User: A helical tyrosine sits beside a cluster of acidic side chains on the target, bacterial phosphoribosyl-ATP pyrophosphatase. How does this 92-residue minibinder meet that site?

Target sequence: MTEPLDPLMRLMQTLAERAETRPSGSYTTKLMEGGAAKIGQKVREEAEELIEAALETGDTGRAHFVYEAADLVYHTLVLLAWKGVDLTEVAAELARREGTSGLVEKASRKTNHNSSEK

Starting binder: MLEELAELIYEYMVNEEKGRKKLLEFFKEEIEKYEKEKLLEILKSFAFLEALIERTAEIYREKQGVEPDPDDVHFTAKDVAREFAKYVKRNQ

Here is the predicted structure of the unmutated complex.
Amino acid sequence: MTEPLDPLMRLMQTLAERAETRPSGSYTTKLMEGGAAKIGQKVREEAEELIEAALETGDTGRAHFVYEAADLVYHTLVLLAWKGVDLTEVAAELARREGTSGLVEKASRKTNHNSSEK
Amino acid sequence: MLEELAELIYEYMVNEEKGRKKLLEFFKEEIEKYEKEKLLEILKSFAFLEALIERTAEIYREKQGVEPDPDDVHFTAKDVAREFAKYVKRNQ
């Protein structure tokens, strides 16, 4: 059995290839030809549907929420591919924040950071 | 409604201009058959959307003899359902 996140990496690779090849008639080609405006519209639509699904209960509500989360992730990756940004760049930024947060935490203990009280 | 909408989504996938015209005619006819709130409930239903995607993929497979790109079927069907709901909101 493959790693649970392997489908995301395969999807990112597929979308990056489609951004270059622009296969005729494909959904992703239509989006990419519309650029940030068209892809952004889909991102907003999927985000709204995800938020609405979050209010649903039970097994069906959970399944629908996962479905909409996948659709939002899909369109976010389409926008990355259109921009030419690799998913590893996003991961690197998140990793940077983890290290920065730890360093800031340590530095804060050594300095008076109660300036907001002033 | 499911079967006919799935066939029209298939037609839209293979011929956008002709399919779009047929879809608009279908929207106009269907809003006369149902109460607005009921139609919106159906079009937002997760179960309906899943069935629509599955049936559209089956029709594609039957008519083309090959598997469709699952992204094309999935998102085209979802887009058409979303546009249908927008049409209902504006025209009732």

Advisor: That tyrosine, target Y67, lies against binder F46 and L49 from helix 4 and H74 from helix 5. Helix 5 also sets F75 among the target's aromatic rings and points K78 and R82 at the acidic cluster. All structures and binding outcomes here are computed rather than measured.

User: With that design as the baseline, how does D71->M/D72->Y affect affinity?

Advisor: Predicted affinity decreases. On binder helix 5, methionine still rests on target Y74 but gives up the aspartate's hydrogen bond to it and salt bridge to target R18. Binder Y72 trades a backbone hydrogen bond with target Y27 for packing against Y27 and K30, and binder D69 also loses R18. The new packing apparently cannot repay the polar losses.

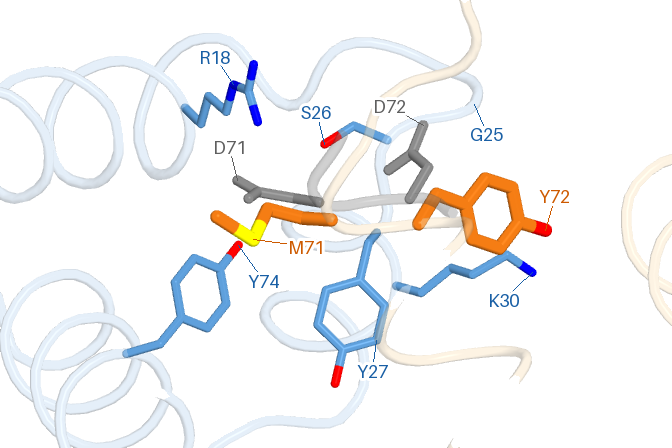
D71->M/D72->Y near target R18, Y27, K30 and Y74, with old side chains gray, new ones orange and target residues blue. Each close-up shows one of several predicted models, with close polar atoms joined by dashes; some don't hold up in repeat predictions, and the text doesn't count them.

User: Will the target be bound less tightly after F46->Y/K78->Y/R82->N?

Advisor: Yes, far less tightly in the prediction. Binder K78 forms salt bridges with target E46, E49, E68 and D71, and binder R82 with E45, E46 and E49. Tyrosine at 78 offers hydrogen bonds and packing instead, while asparagine only grazes E49. Binder Y46 keeps target Y67 but loses A63 and H64. Removing positive charge from such an acidic patch is a plausible main cost.

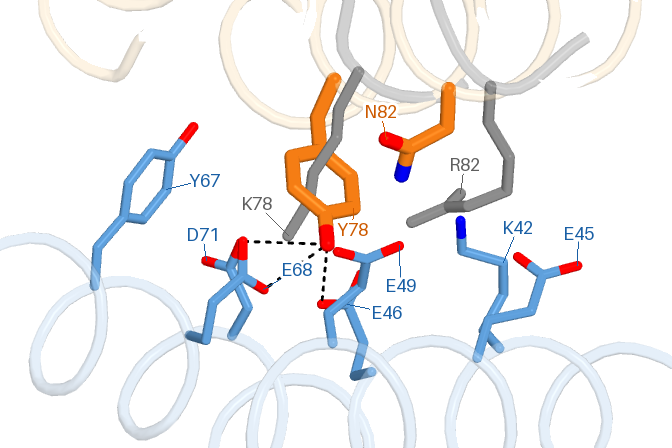
K78->Y/R82->N beside target E45, E46, E49, Y67 and E68.

User: Is the effect of F46->Q/F75->Y/K78->E positive, negative, or null?

Advisor: Strongly negative, as modelled. Binder E78 faces target E46, E68 and D71 with their own charge, which suggests repulsion. Binder Q46 only brushes the surface that phenylalanine covers, and binder Y75 keeps its aromatic neighbours but loses target D71. Salt bridges to target K30 and R18 also break elsewhere.

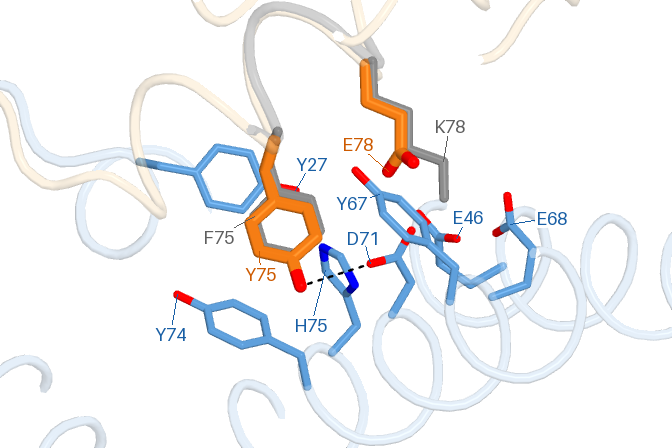
F75->Y/K78->E with target Y27, E46, E68, D71, Y74 and H75.

User: Estimate whether L49->K/H74->M improves, impairs, or maintains binding.

Advisor: It is expected to impair binding. Both original binder residues lean on target Y67, and H74 also hydrogen-bonds to target D71. Methionine loses that bond and hardly reaches the tyrosine, while lysine skims target E49 and E68 without pairing. Positive charge seems to need precise placement.

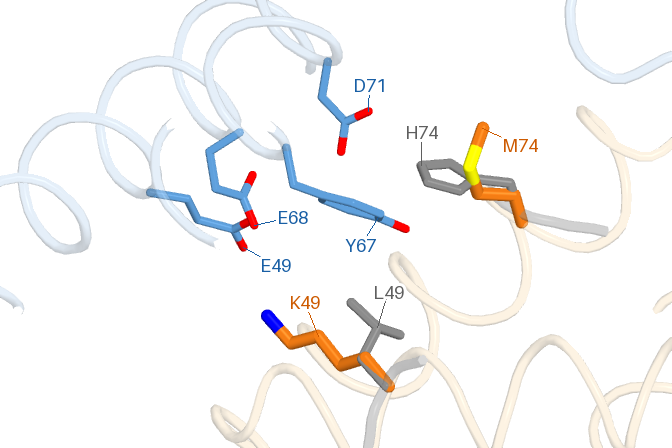
L49->K/H74->M near target E49, Y67, E68 and D71.

User: Does E16->L/F75->L/K86->Y hurt or help?

Advisor: It hurts predicted binding. Binder E16 on helix 2 loses its salt bridge to target K30, and binder K86 on helix 5 loses its bridge to target E45. Binder F75 fits against target Y27, D71, Y74 and H75, whereas the smaller leucine reaches only the tyrosines. Any of these losses could contribute.

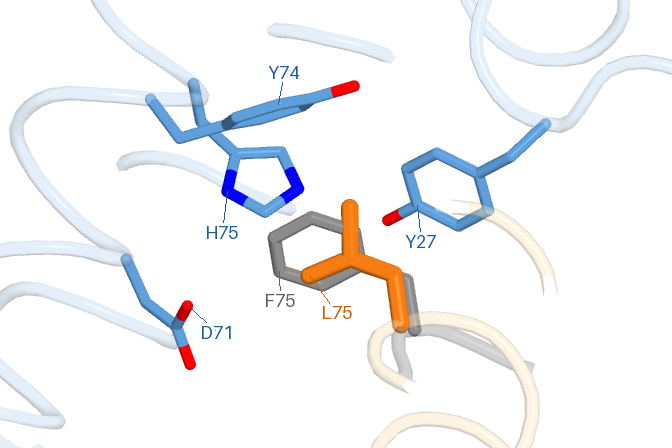
F75->L among target Y27, D71, Y74 and H75.

User: Evaluate the effect of I9->V/I53->T/T76->F on affinity.

Advisor: Computed affinity increases, and this becomes the baseline. Binder T76 on helix 5 has no lasting target contact, but phenylalanine there lies against target Y27 and K30. Binder position 9 on helix 1 stays off the interface, position 53 on helix 4 loses a faint touch on target Y67, and binder D71 loses its bridge to target R18. The added aromatic packing is the likeliest benefit, though this step does not isolate it.

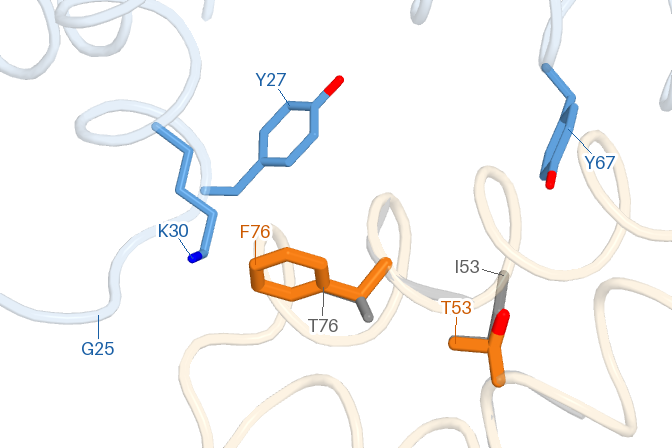
I53->T/T76->F with target G25, Y27, K30 and Y67.

User: Does D69->S/F75->L loosen the hold on the target?

Advisor: Yes, the modelled hold is much looser. Serine in the binder's loop cannot keep the salt bridge to target R18, although binder D72 picks up that partner. Leucine again falls short of target D71 and H75, probably leaving the space between the rings underfilled.

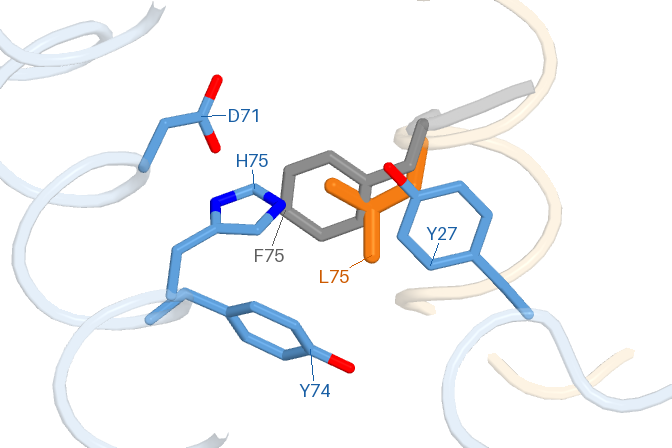
F75->L facing target Y27, D71, Y74 and H75.

User: Is F46->L/A47->G positive, negative, or null for affinity?

Advisor: Positive in the prediction, so both substitutions join the baseline. On binder helix 4, leucine covers target A63, H64 and Y67 just as phenylalanine does, and binder L49 regains packing against Y67. Neither alanine nor glycine at 47 holds a target contact. Smaller residues may let the helix settle better, but their contributions cannot be separated.

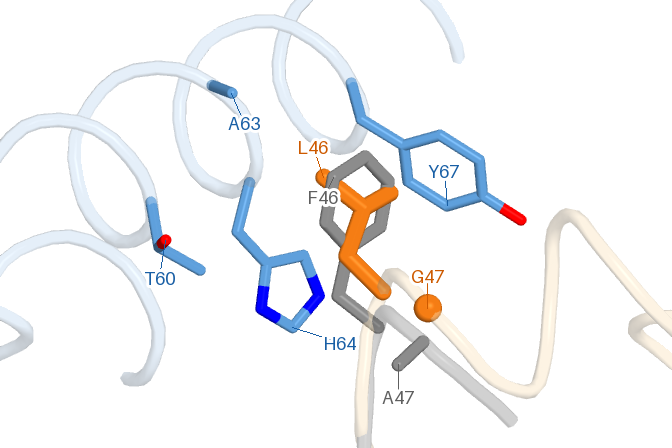
F46->L/A47->G beside target T60, A63, H64 and Y67.

User: Is D71->Y/H74->Y likely to improve, impair, or maintain binding?

Advisor: It is predicted to impair binding severely. Binder Y71 reaches target L11 but loses the hydrogen bond to target Y74. Binder Y74 preserves histidine's contacts with target Y67 and D71, yet binder L49 and K78 both lose their packing against Y67. The larger rings may disturb their neighbours enough to outweigh new contacts elsewhere.

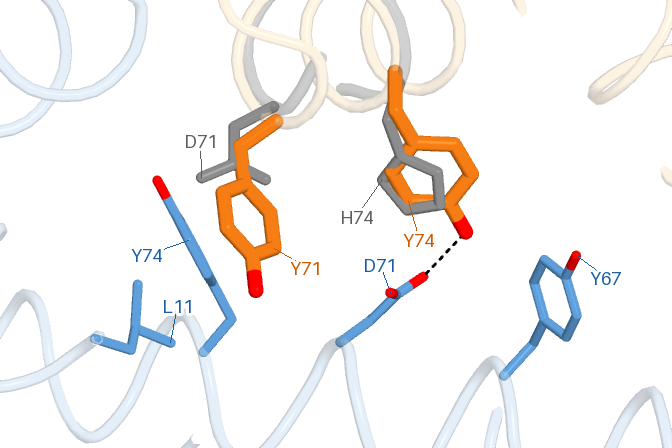
D71->Y/H74->Y near target L11, Y67, D71 and Y74.

User: Say whether D69->S/H74->Y hurts or helps.

Advisor: It hurts, by the computed result. The binder's loop loses its salt bridge to target R18. Tyrosine again reproduces histidine's contacts, but binder L46 slips off target H64 and binder K78 off target Y67. That last loss occurs in both steps containing H74->Y, hinting that histidine fits its surroundings better.

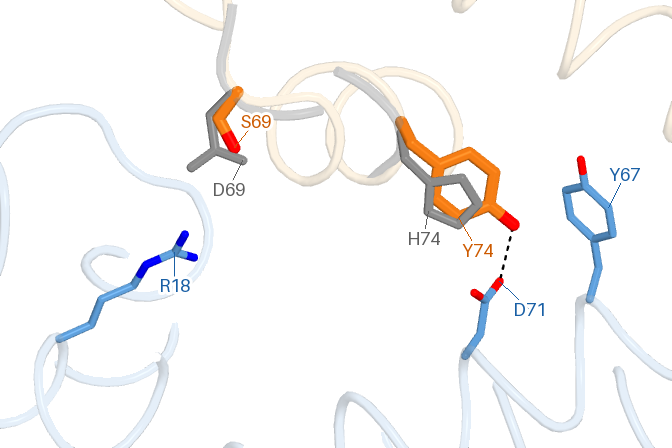
D69->S/H74->Y with target R18, Y67 and D71.

User: What does K38->F/Q64->L do to affinity?

Advisor: It has no discernible predicted effect, and the baseline stays. These binder positions, on helices 3 and 4, make no persistent target contact before or after, so the added hydrophobic surface apparently finds no partner.

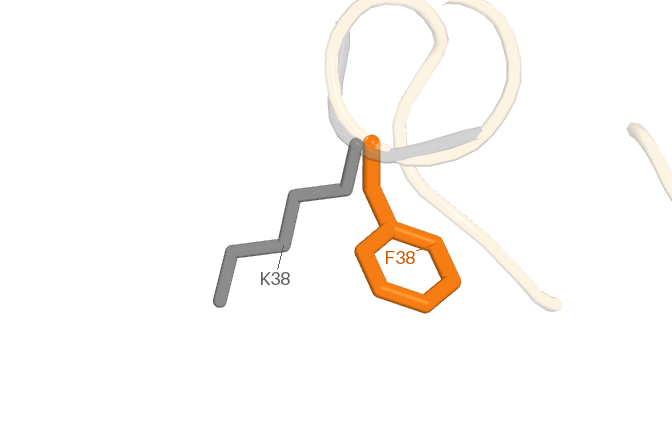
K38->F, with no target residue close enough to draw.

User: Will binding be less tight after K36->S/E41->K?

Advisor: No, it is predicted to be tighter, and this becomes the baseline. Both positions lie on binder helix 3, and neither engages the target steadily in either form. The contacts do not explain the gain.

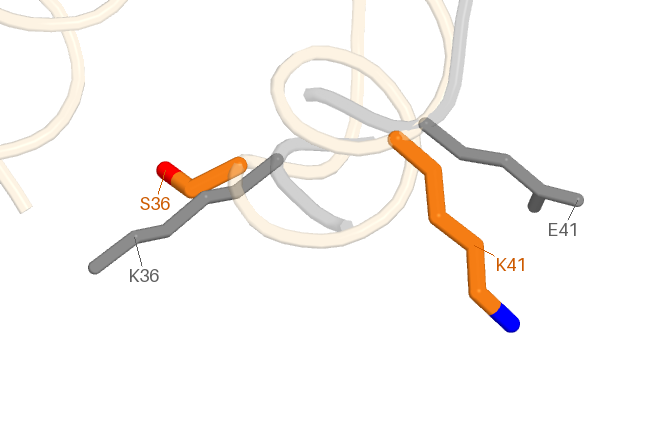
K36->S/E41->K, with no target residue near enough to show.

User: Is the effect of E16->F/K86->L positive, negative, or null?

Advisor: Negative, as computed. Binder F16 rests against target K30 where glutamate forms a salt bridge, and binder L86 loses target E45 altogether. Charge pairing seems to serve this pair of positions better than hydrophobic bulk.

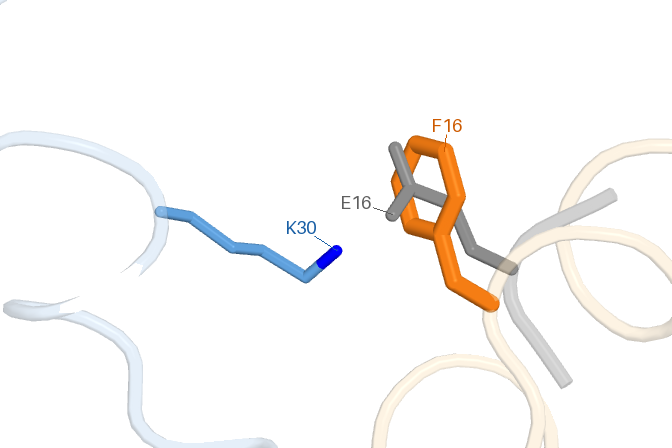
E16->F beside target K30.

User: Estimate how binding fares with E16->K/D69->Y/R82->F.

Advisor: It is expected to suffer. Binder positions 16 and 69 lose their salt bridges to target K30 and R18. Binder F82 merely lies against target E49, replacing arginine's network of ion pairs, and binder K78 loses its bridge to E49 too. New links from binder Y12 to target K30 and binder K44 to target E49 apparently do not compensate.

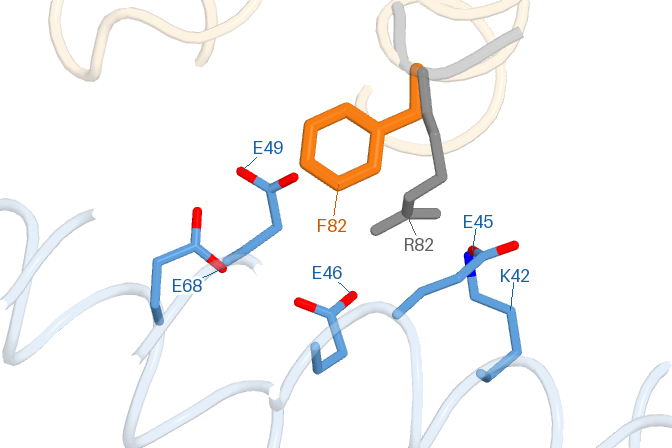
R82->F near target K42, E45, E46, E49 and E68.

User: Does K44->E/F75->L help or hurt?

Advisor: It hurts greatly in the prediction. Binder position 44 on helix 3 only skirts the target with either charge. Leucine at 75 again loses target D71 and H75, and binder D71 loses its hydrogen bond to target Y74. The recurring pattern points to the missing ring, although extra negative charge near an acidic surface may add to the cost.

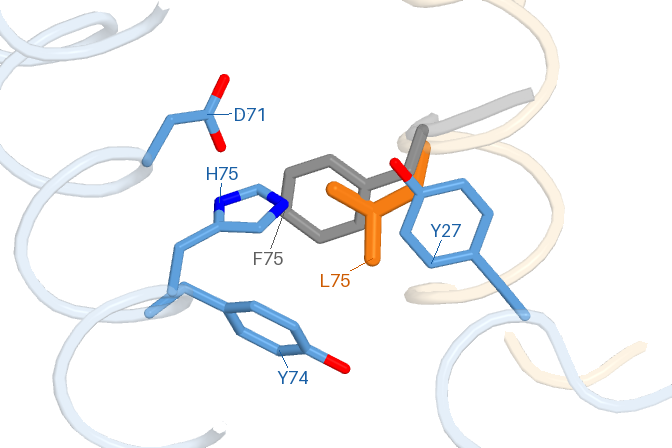
F75->L against target Y27, D71, Y74 and H75.

User: Evaluate the effect of F75->M/K78->I/R82->W.

Advisor: Predicted affinity falls sharply. No reliable bound arrangement emerges, so the new contacts cannot be described. The step strips binder helix 5 of its central ring and the charges facing the target's acidic cluster, plausibly removing too much of its anchorage.

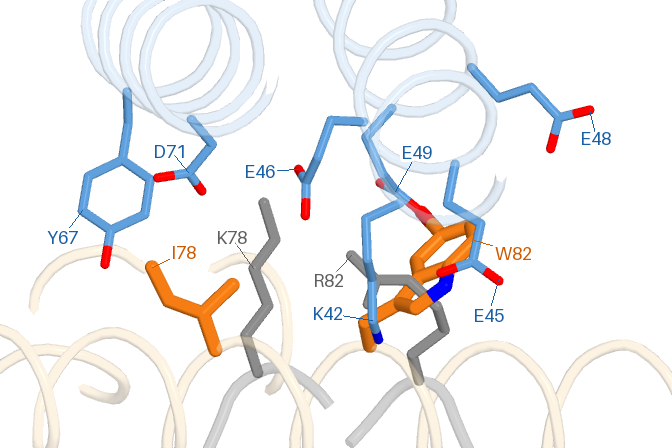
K78->I/R82->W with target E45, E46, E49, Y67 and D71.

User: Will the target be held less tightly after L46->R/D71->S/F75->L?

Advisor: Yes, far less tightly, as modelled. Binder R46 retains packing against target A63, H64 and Y67, though it brings a charge there. Binder S71 touches target Y74 without the hydrogen bond, and binder L75 again misses target D71 and H75. Leucine at 75 is a consistent suspect, but it always comes with other substitutions.

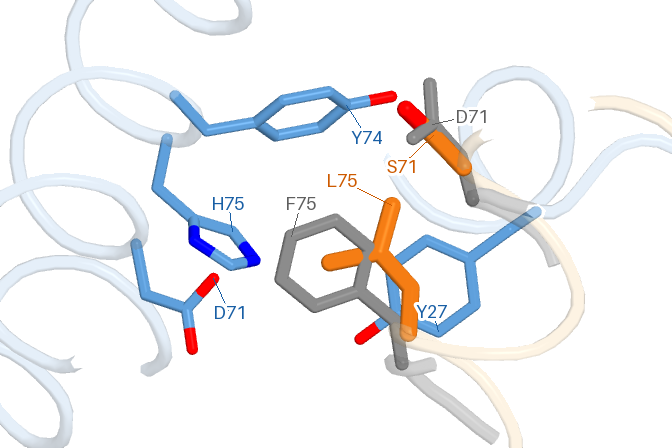
D71->S/F75->L near target Y27, D71, Y74 and H75.

User: Which design comes out best overall?

Advisor: The one carrying I9->V/K36->S/E41->K/F46->L/A47->G/I53->T/T76->F. It is predicted to bind far better than the start, with a confidently modelled interface.

Final binder: MLEELAELVYEYMVNEEKGRKKLLEFFKEEIEKYESEKLLKILKSLGFLEALTERTAEIYREKQGVEPDPDDVHFFAKDVAREFAKYVKRNQ

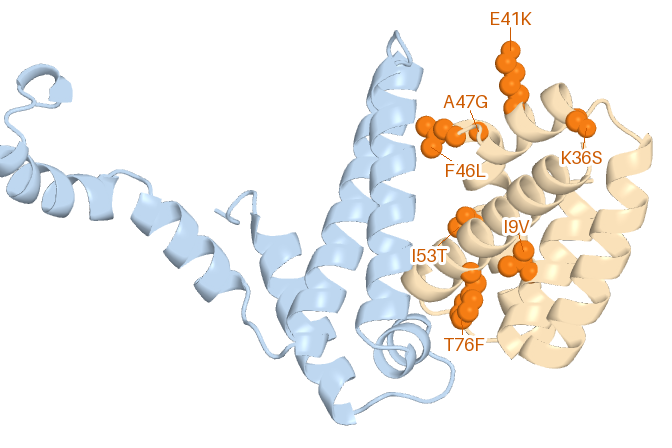
The whole final complex, with the target pale blue, the binder pale orange and side chains that differ from the start as orange spheres.

User: What does this target want from a binder?

Advisor: The predictions favor a helix that combines positive charge with aromatic packing. Binder K78 and R82 meet the target's cluster of E45, E46, E49, E68 and D71. Binder F75 fills the space by target Y27, Y74 and H75, while binder F76 covers target Y27 and K30. Around target Y67, the favored binder residues are leucines at 46 and 49 and a compact, hydrogen-bonding histidine at 74.

At the edges, they favor complementary charges: binder E16, D69, D79 and K86 opposite target K30, R18, K42 and E45, respectively. Binder aspartates at 71 and 72 add hydrogen bonds to target Y74 and the Y27 backbone.

Because the substitutions come in groups, each preference is an inference. Taken together, the predictions argue against neutralizing or reversing binder K78, removing the charge of R82, shrinking F75, enlarging H74, or trading the edge salt bridges for hydrophobic bulk.